# Shaping a nanobody against an anti-sigma factor antagonist

The target is an anti-sigma factor antagonist from Amycolatopsis, possibly a single domain of the protein. Its site combines a loop, Phe61 to Asp63, with helical stretches from Ser64 to Arg75 and around Arg95 to Ile105.

Target sequence: MIEGPPARVNFALELTSTGAATVLKAIGEIDASVSGELRDRLAAAIEAGAPVLADLSEVTFCDSTGLTALIHAHRAAVAAGTRFVLVTKQRAVLRPISLLGLAEILEIHPDVEAARTALG

Starting nanobody, 118 residues: QVQLVETGGGLVQAGGSLRLSCATSGFIFSNDVVGWYRQAPGKERELVASILAGGLTLYADSVKGRFTISRDNAKNTISLEMNSLKPDDTAVYYCNIYSFRGDELDNWGQGTQVTVSS

This is the structural model for those sequences.
């Protein structure tokens, strides 16, 4: 068996559950090597039925595969009748969202407290 | 620096159709986003259609159901099929490629004029 370096040394994904929402926190860089896991975890959280908060406040890079995962999550949330919101102030996430016209699709808040207020 | 050449514009009656084509000088990578933009006189340039990773297509609400973006695998070109055109679609249309590293959308072609008469 050939042992390679850890696949996700610069990425972490933490799932917590509160009485009000499920929080999925991503840390580091989102690219093709991790976007499948992100998509699957968001889909599972949305299926569970509570509002879902994707905390991207510590994401420093997000390419097209990461944006695709977030769009799939949005569509799944609409289909399931649940709320899906993002938290970030990171330019690495906000800039492509703005330039690609995704701000009309994705609900974004500057911090977790603002997002919790919006979720009620 | 990628060169972008848009063709296929013209004058068309409302309800008509046009197909725009975009030739690029550079290779388009799977993680790049390809898109069509338009700019009407006195307005900011706006994204009207894009293709993301995995072939996910996105459309502005104003064109959804009427426009179709595609990529021609044989020619490495980007196309926009425009149906049911309205006077409000009148604009210069541009293609571009957004790369997530070195990602300024500051290099544009001449565009192709689409004019839709009522």
């Amino acid at each position: 068996m050939i042992e390679g370096p850890p696949a996700r040394v610069n990425f972490a994904l933490e799932l917590t559950s509160t009485g009000a929402a499920t929080v999925l926190k991503a840390i580091g860089e989102i690219d093709a090597s991790v976007s499948g896991e992100l998509r699957d975890r968001l889909a599972a959280a949305i299926e569970a039925g509570a509002p879902v908060l994707a905390d991207l406040s510590e994401v420093t890079f997000c390419d097209s595969t990461g944006l695709t995962a977030l769009i799939h999550a949005h569509r799944a949330a609409v289909a399931a009748g649940t709320r899906f919101v993002l938290v970030t102030k990171q330019r690495a996430v906000l800039r492509p969202i703005s330039l690609l016209g995704l701000a009309e699709i994705l609900e974004i808040h500057p911090d977790v407290e603002a997002a919790r207020t919006a979720l009620g | 620096q990628v060169q972008l050449v848009e063709t296929g514009g013209g004058l068309v009656q409302a309800g008509g159709s046009l197909r725009l084509s975009c030739a690029t000088s550079g290779f388009i990578f799977s993680n790049d986003v390809v898109g069509w933009y338009r700019q009407a006189p006195g307005k900011e340039r706006e994204l009207v259609a894009s293709i993301l990773a995995g072939g996910l297509t996105l459309y502005a609400d104003s064109v959804k159901g009427r426009f179709t973006i595609s990529r021609d695998n044989a020619k490495n070109t980007i196309s926009l099929e425009m149906n049911s055109l309205k006077p409000d679609d009148t604009a210069v249309y541009y293609c571009n490629i957004y790369s997530f590293r070195g990602d300024e959308l500051d290099n544009w072609g001449q565009g192709t004029q689409v004019t839709v008469s009522s």

Every structure and every verdict on binding here comes from computation, not measurement. Numbering runs sequentially along each chain, without an antibody scheme. Each mutant is built from the current lead, initially the starting nanobody, and compared with it.

## 1. Tyr98Phe and Asp103Glu

In the binder's CDR3, Tyr98 rests on the target's Pro96, Leu99 and Leu100, while Asp103 grazes its Arg95. What follows from removing a hydroxyl and lengthening an acid?

The modelled interface deteriorates. Neither new residue holds a steady contact, although the binder's Arg101 gains a salt bridge to target Glu29. Neither replacement can be blamed alone.

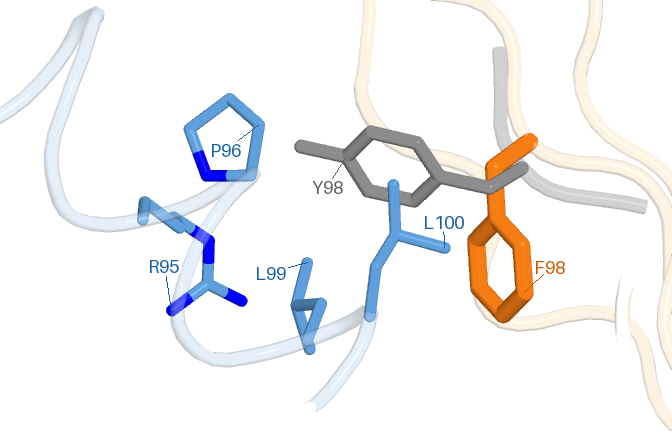
Tyr98Phe beside target Arg95, Pro96, Leu99 and Leu100, with the old side chain gray, the new one orange and target residues blue. Each close-up shows one of several predicted models, with close polar atoms joined by dashes; a bond that most other predictions lack is treated as absent in the text.

## 2. Arg101Tyr

Arg101 of CDR3 lies against the target's Phe61. Would an aromatic neighbor suit it?

The predicted effect is negative. Tyr101 keeps that contact and hydrogen-bonds to target Asp63, but the binder's Leu47 leaves target Leu100. Losing a positive charge near acidic residues may also matter.

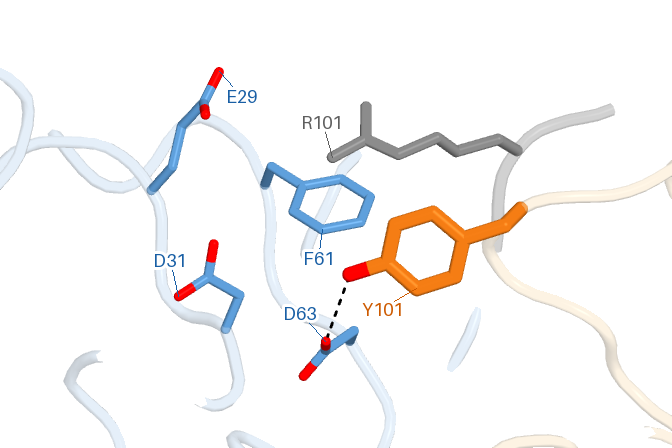
Arg101Tyr with target Glu29, Asp31, Phe61 and Asp63.

## 3. Leu56Ile and Phe100Tyr

Leu56 in CDR2 touches target Thr68 and Ile71, and Phe100 in CDR3 covers target Phe61 through Ser64, Leu67 and Pro96. How do two conservative replacements fare?

Together they are predicted to weaken binding. The pose shifts, Ile56 moves to target His72 and Arg75, and Tyr100 makes only a backbone hydrogen bond to target Ser64. The lost aromatic packing is a plausible cause.

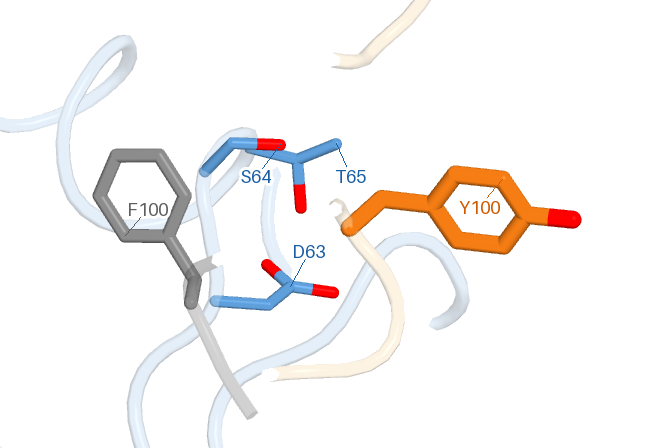
Phe100Tyr near target Asp63, Ser64 and Thr65, with the old binder laid onto the new pose.

## 4. Phe100Leu

Can leucine cover the same broad patch as the binder's Phe100?

The modelled interface deteriorates sharply. Leu100 of the binder reaches only target Asp63, suggesting that this pose depends on phenylalanine's flat, wholly nonpolar ring.

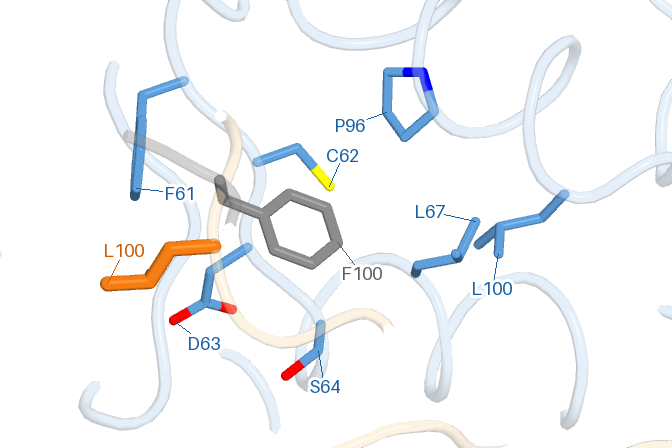
Phe100Leu with target Phe61 through Ser64, Leu67, Pro96 and Leu100.

## 5. Leu52Ile

Leu52 in CDR2 only brushes target Ser64, Leu67, Thr68 and Ile71. What if its branch moves nearer the backbone?

This is predicted to be damaging. Ile52 does settle against target Thr68, so the contacts leave the decline unexplained.

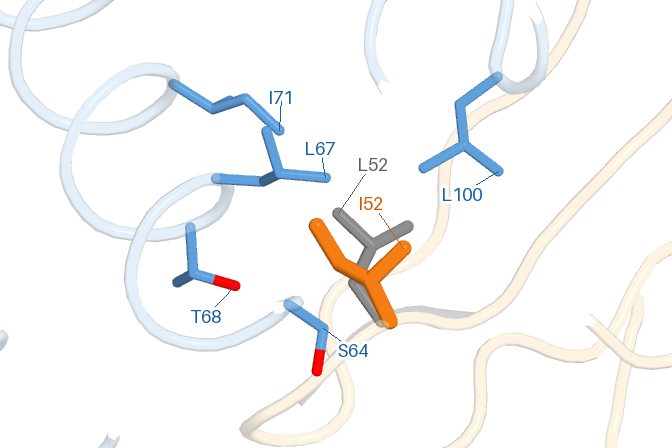
Leu52Ile with target Ser64, Leu67, Thr68 and Ile71.

## 6. Val33Met

Val33 in CDR1 meets the target's Leu100. What does a longer, flexible side chain do here?

It is predicted to weaken binding. Met33 finds no additional partner, though the binder's Leu52 gains some packing. Extra length alone seems to offer little.

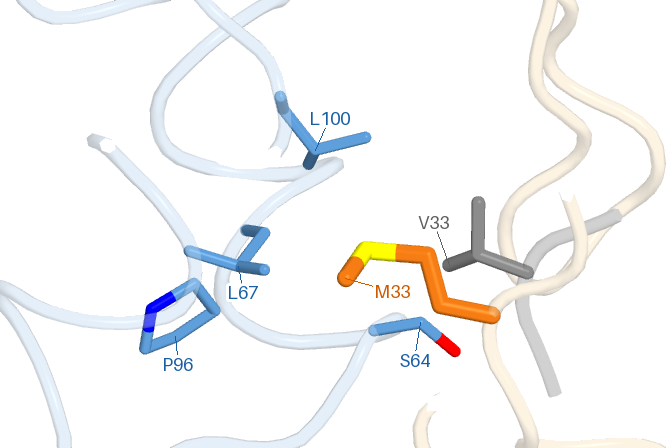
Val33Met with target Ser64, Leu67, Pro96 and Leu100.

## 7. Val33His

And if a polar ring takes Val33's place against target Leu100?

The modelled interface improves, making this the current lead. His33 contacts target Ser64, Leu67, Thr68 and Leu100, hydrogen-bonding to the Ser64 backbone and to Thr68. The pose shifts: the binder's Ala53 lets go of target Ser64 and Thr65, while its Asn31 bonds to target Thr68 and its Tyr37 to the Leu99 backbone. Histidine probably suits this border between polar and greasy surface because it can both pack and bond.

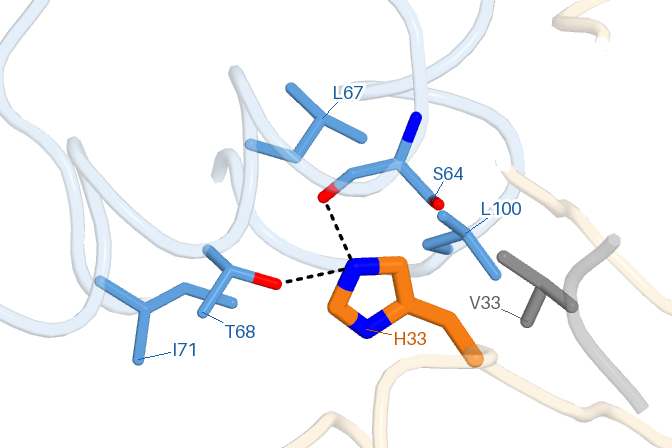
Val33His with target Ser64, Leu67, Thr68 and Leu100.

## 8. Leu105Gln

The binder's Leu105, in CDR3, now leans on target Leu99 and bonds through its backbone to target Arg95. Is there a place for an amide?

The predicted effect is negative. Gln105 loses both interactions and merely skims Arg95, probably because a polar group is a poor partner for leucine.

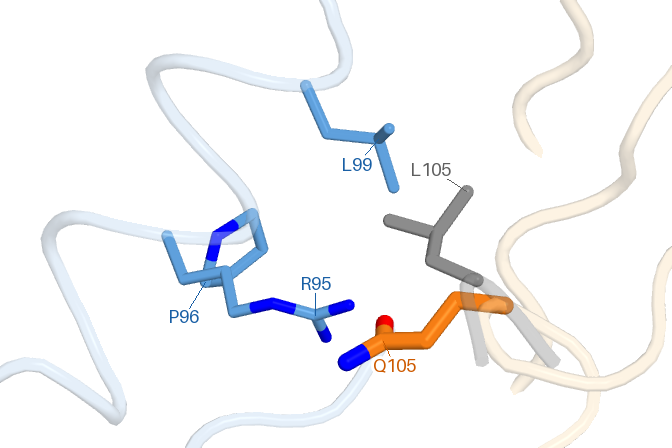
Leu105Gln with target Arg95, Pro96 and Leu99.

## 9. Leu105Met

How does methionine compare with Leu105 against target Leu99?

It is predicted to be tolerated, with little change, and the lead stays. Met105 lacks the bond to target Arg95 but keeps the Leu99 contact, so flexible nonpolar packing apparently suffices.

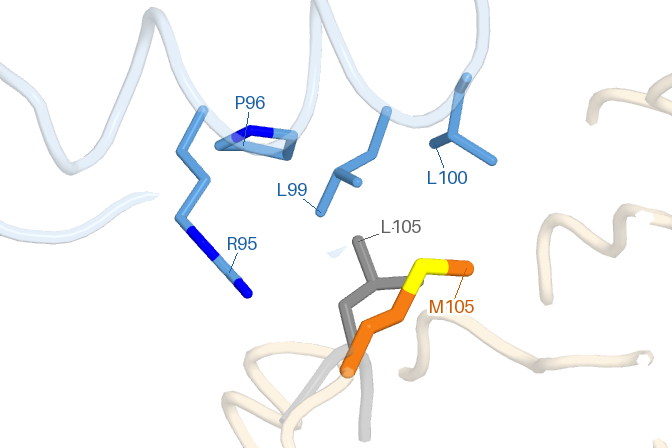
Leu105Met with target Arg95, Pro96, Leu99 and Leu100.

## 10. Leu105Ile

Can leucine's isomer take over Leu105's hold on target Arg95 and Leu99?

Here the modelled interface deteriorates. Ile105 touches target Arg95, Pro96 and Leu99 without the backbone bond. Since methionine also lacks that bond, branching near the backbone may be the trouble.

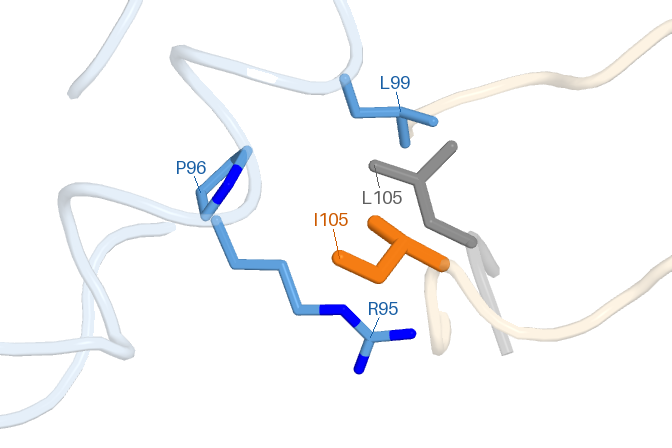
Leu105Ile with target Arg95, Pro96 and Leu99.

## 11. Ser50Asn

Ser50 of CDR2 hydrogen-bonds to the backbone of target Leu100. What happens with a larger polar residue?

It is predicted to weaken binding greatly. Asn50 preserves the bond, but the binder's His33 loses target Leu67 and its Leu47 loses target Leu100. The extra bulk may push these neighbors away.

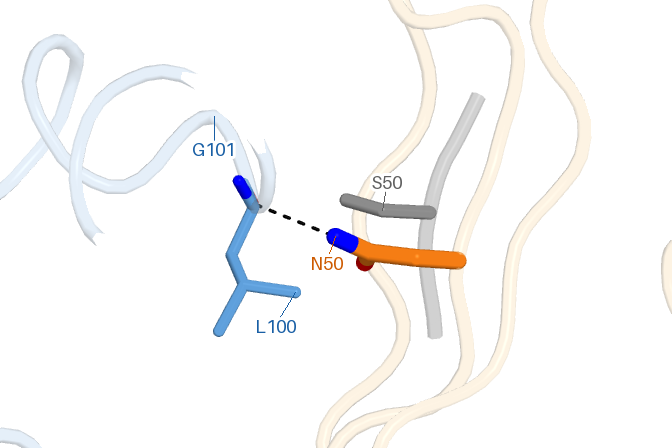
Ser50Asn with target Leu100 and Gly101.

## 12. Leu56Asp and Leu105Phe

The binder's Leu56 now scarcely reaches target Arg75 and Ile105, while its Leu105 still holds target Arg95 and Leu99. What do an acid and an aromatic ring bring?

The pair is predicted to be advantageous and joins the current lead. Asp56 forms a salt bridge with Arg75. Phe105 keeps the backbone bond and spreads over target Pro96, Leu99 and Leu100. Both charge pairing and broader packing could contribute, outweighing some lost contact with target Thr68.

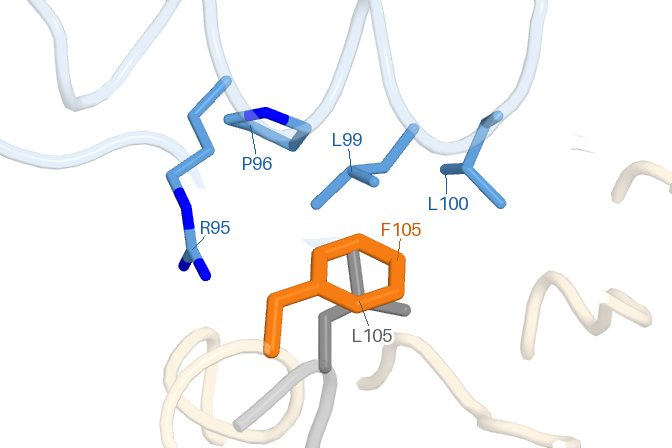
Leu105Phe with target Arg95, Pro96, Leu99 and Leu100.

## 13. Phe105Ile

With Asp56 in place, can isoleucine stand in for Phe105 on target Pro96, Leu99 and Leu100?

The predicted effect is strongly negative. Ile105 gives up target Leu100 and the bond to Arg95. This supports a role for the ring, though Asp56's own contribution remains unknown.

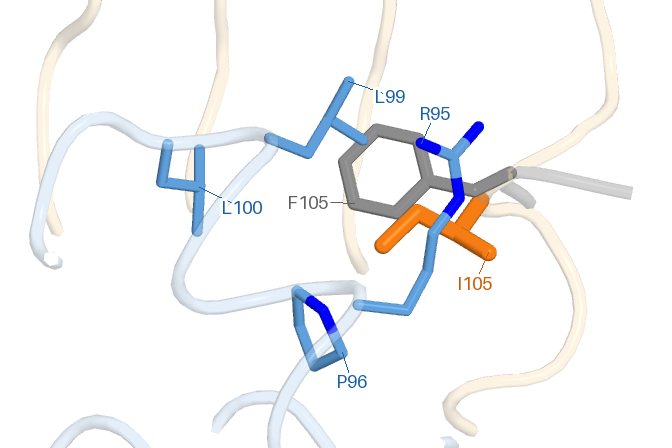
Phe105Ile with target Arg95, Pro96, Leu99 and Leu100.

## 14. Ser50Tyr

Ser50 now both bonds to and presses against target Leu100. Would a ring extend that contact?

The replacement is predicted to be severely damaging, and no reliable pose emerges. As with asparagine, lack of room is the likely reason.

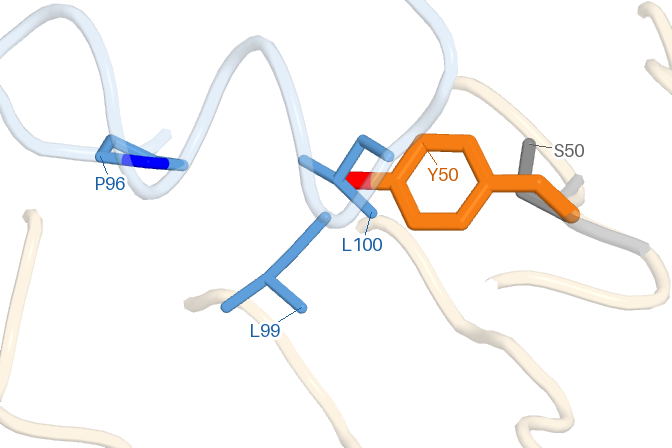
Ser50Tyr laid onto the earlier design's pose, with target Pro96, Leu99 and Leu100.

## 15. Ser99His

Ser99 in CDR3 hydrogen-bonds to target Ser64, backbone to backbone. Does its side chain matter?

With histidine, the modelled interface deteriorates markedly. His99 loses the bonding and only grazes target Asp63 and Ser64. A ring probably keeps the backbones apart.

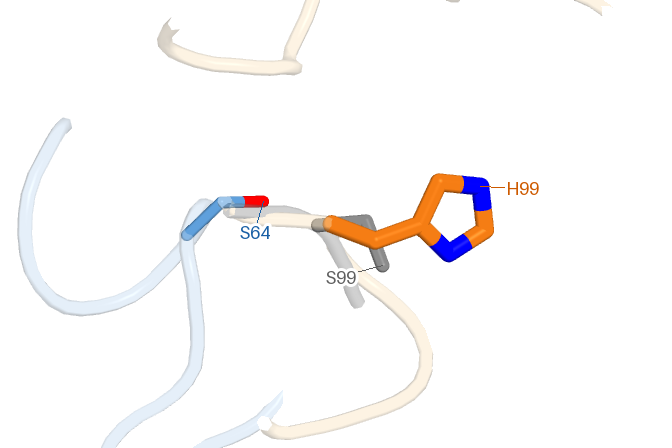
Ser99His with target Ser64.

## 16. Tyr98Phe

Tyr98 now bonds to the backbone of target Cys62 and lies across target Asp63, Ser64, Leu67, Pro96 and Leu100. What does removing its hydroxyl do in this setting?

It is predicted to strengthen binding, and Phe98 enters the current lead. The bond disappears, the packing remains, and the binder's Leu58 gains target Ile105. Perhaps the hydroxyl costs more to bury than its bond repays. The first mutant had a different pose and also carried Asp103Glu, so its result need not transfer.

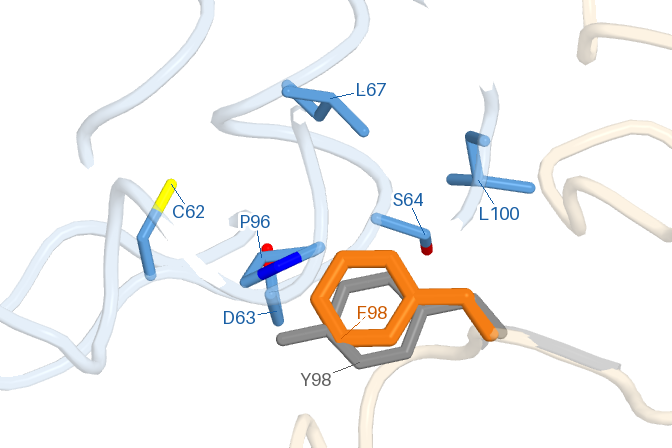
Tyr98Phe with target Cys62, Asp63, Ser64, Leu67, Pro96 and Leu100.

## 17. Ser99Trp

Ser99 still pairs its backbone with that of target Ser64. How does tryptophan fare there?

The predicted effect is heavily negative. Trp99 loses that bond, and the binder's Phe105 loses its own to target Arg95. As with histidine, bulk seems to prevent close approach.

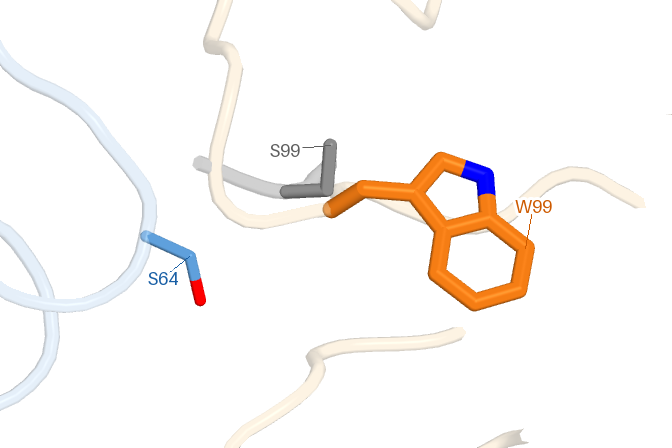
Ser99Trp with target Ser64.

## What the target asks of a binder

The best design is mutant 16, carrying Val33His, Leu56Asp, Tyr98Phe and Leu105Phe. Its interface is confidently modelled and predicted to be far better than the starting one.

Final sequence: QVQLVETGGGLVQAGGSLRLSCATSGFIFSNDHVGWYRQAPGKERELVASILAGGDTLYADSVKGRFTISRDNAKNTISLEMNSLKPDDTAVYYCNIFSFRGDEFDNWGQGTQVTVSS

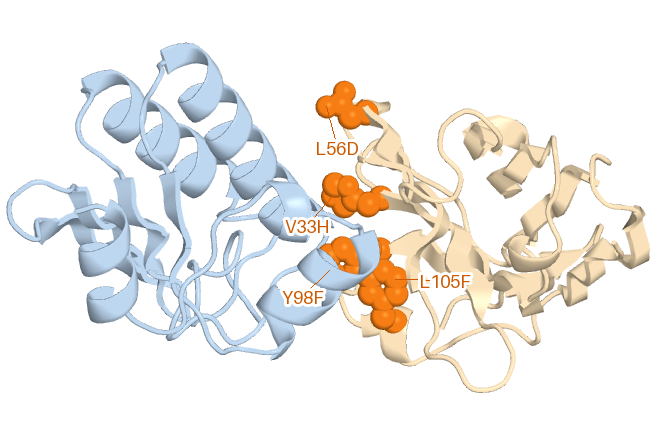
The final complex, with the target pale blue, the binder pale orange and side chains that differ from the start as orange spheres.

The predictions favor covering the target's hydrophobic Leu67, Pro96, Leu99 and Leu100 with phenylalanines at binder positions 98 and 105, supported by framework Tyr37 and Leu47. They favor histidine at 33, bonding to target Ser64 and Thr68, and small serines at 50 and 99, close to the target's backbone. The binder's Leu52 and Leu58 add nonpolar contact around target Ile71, Leu102 and Ile105. Asp56 complements target Arg75, though it is never tested alone.

The predictions disfavor larger residues at binder positions 50 and 99, glutamine or isoleucine at 105 and, in the starting pose, methionine at 33, isoleucine at 52, leucine at 100 and tyrosine at 101.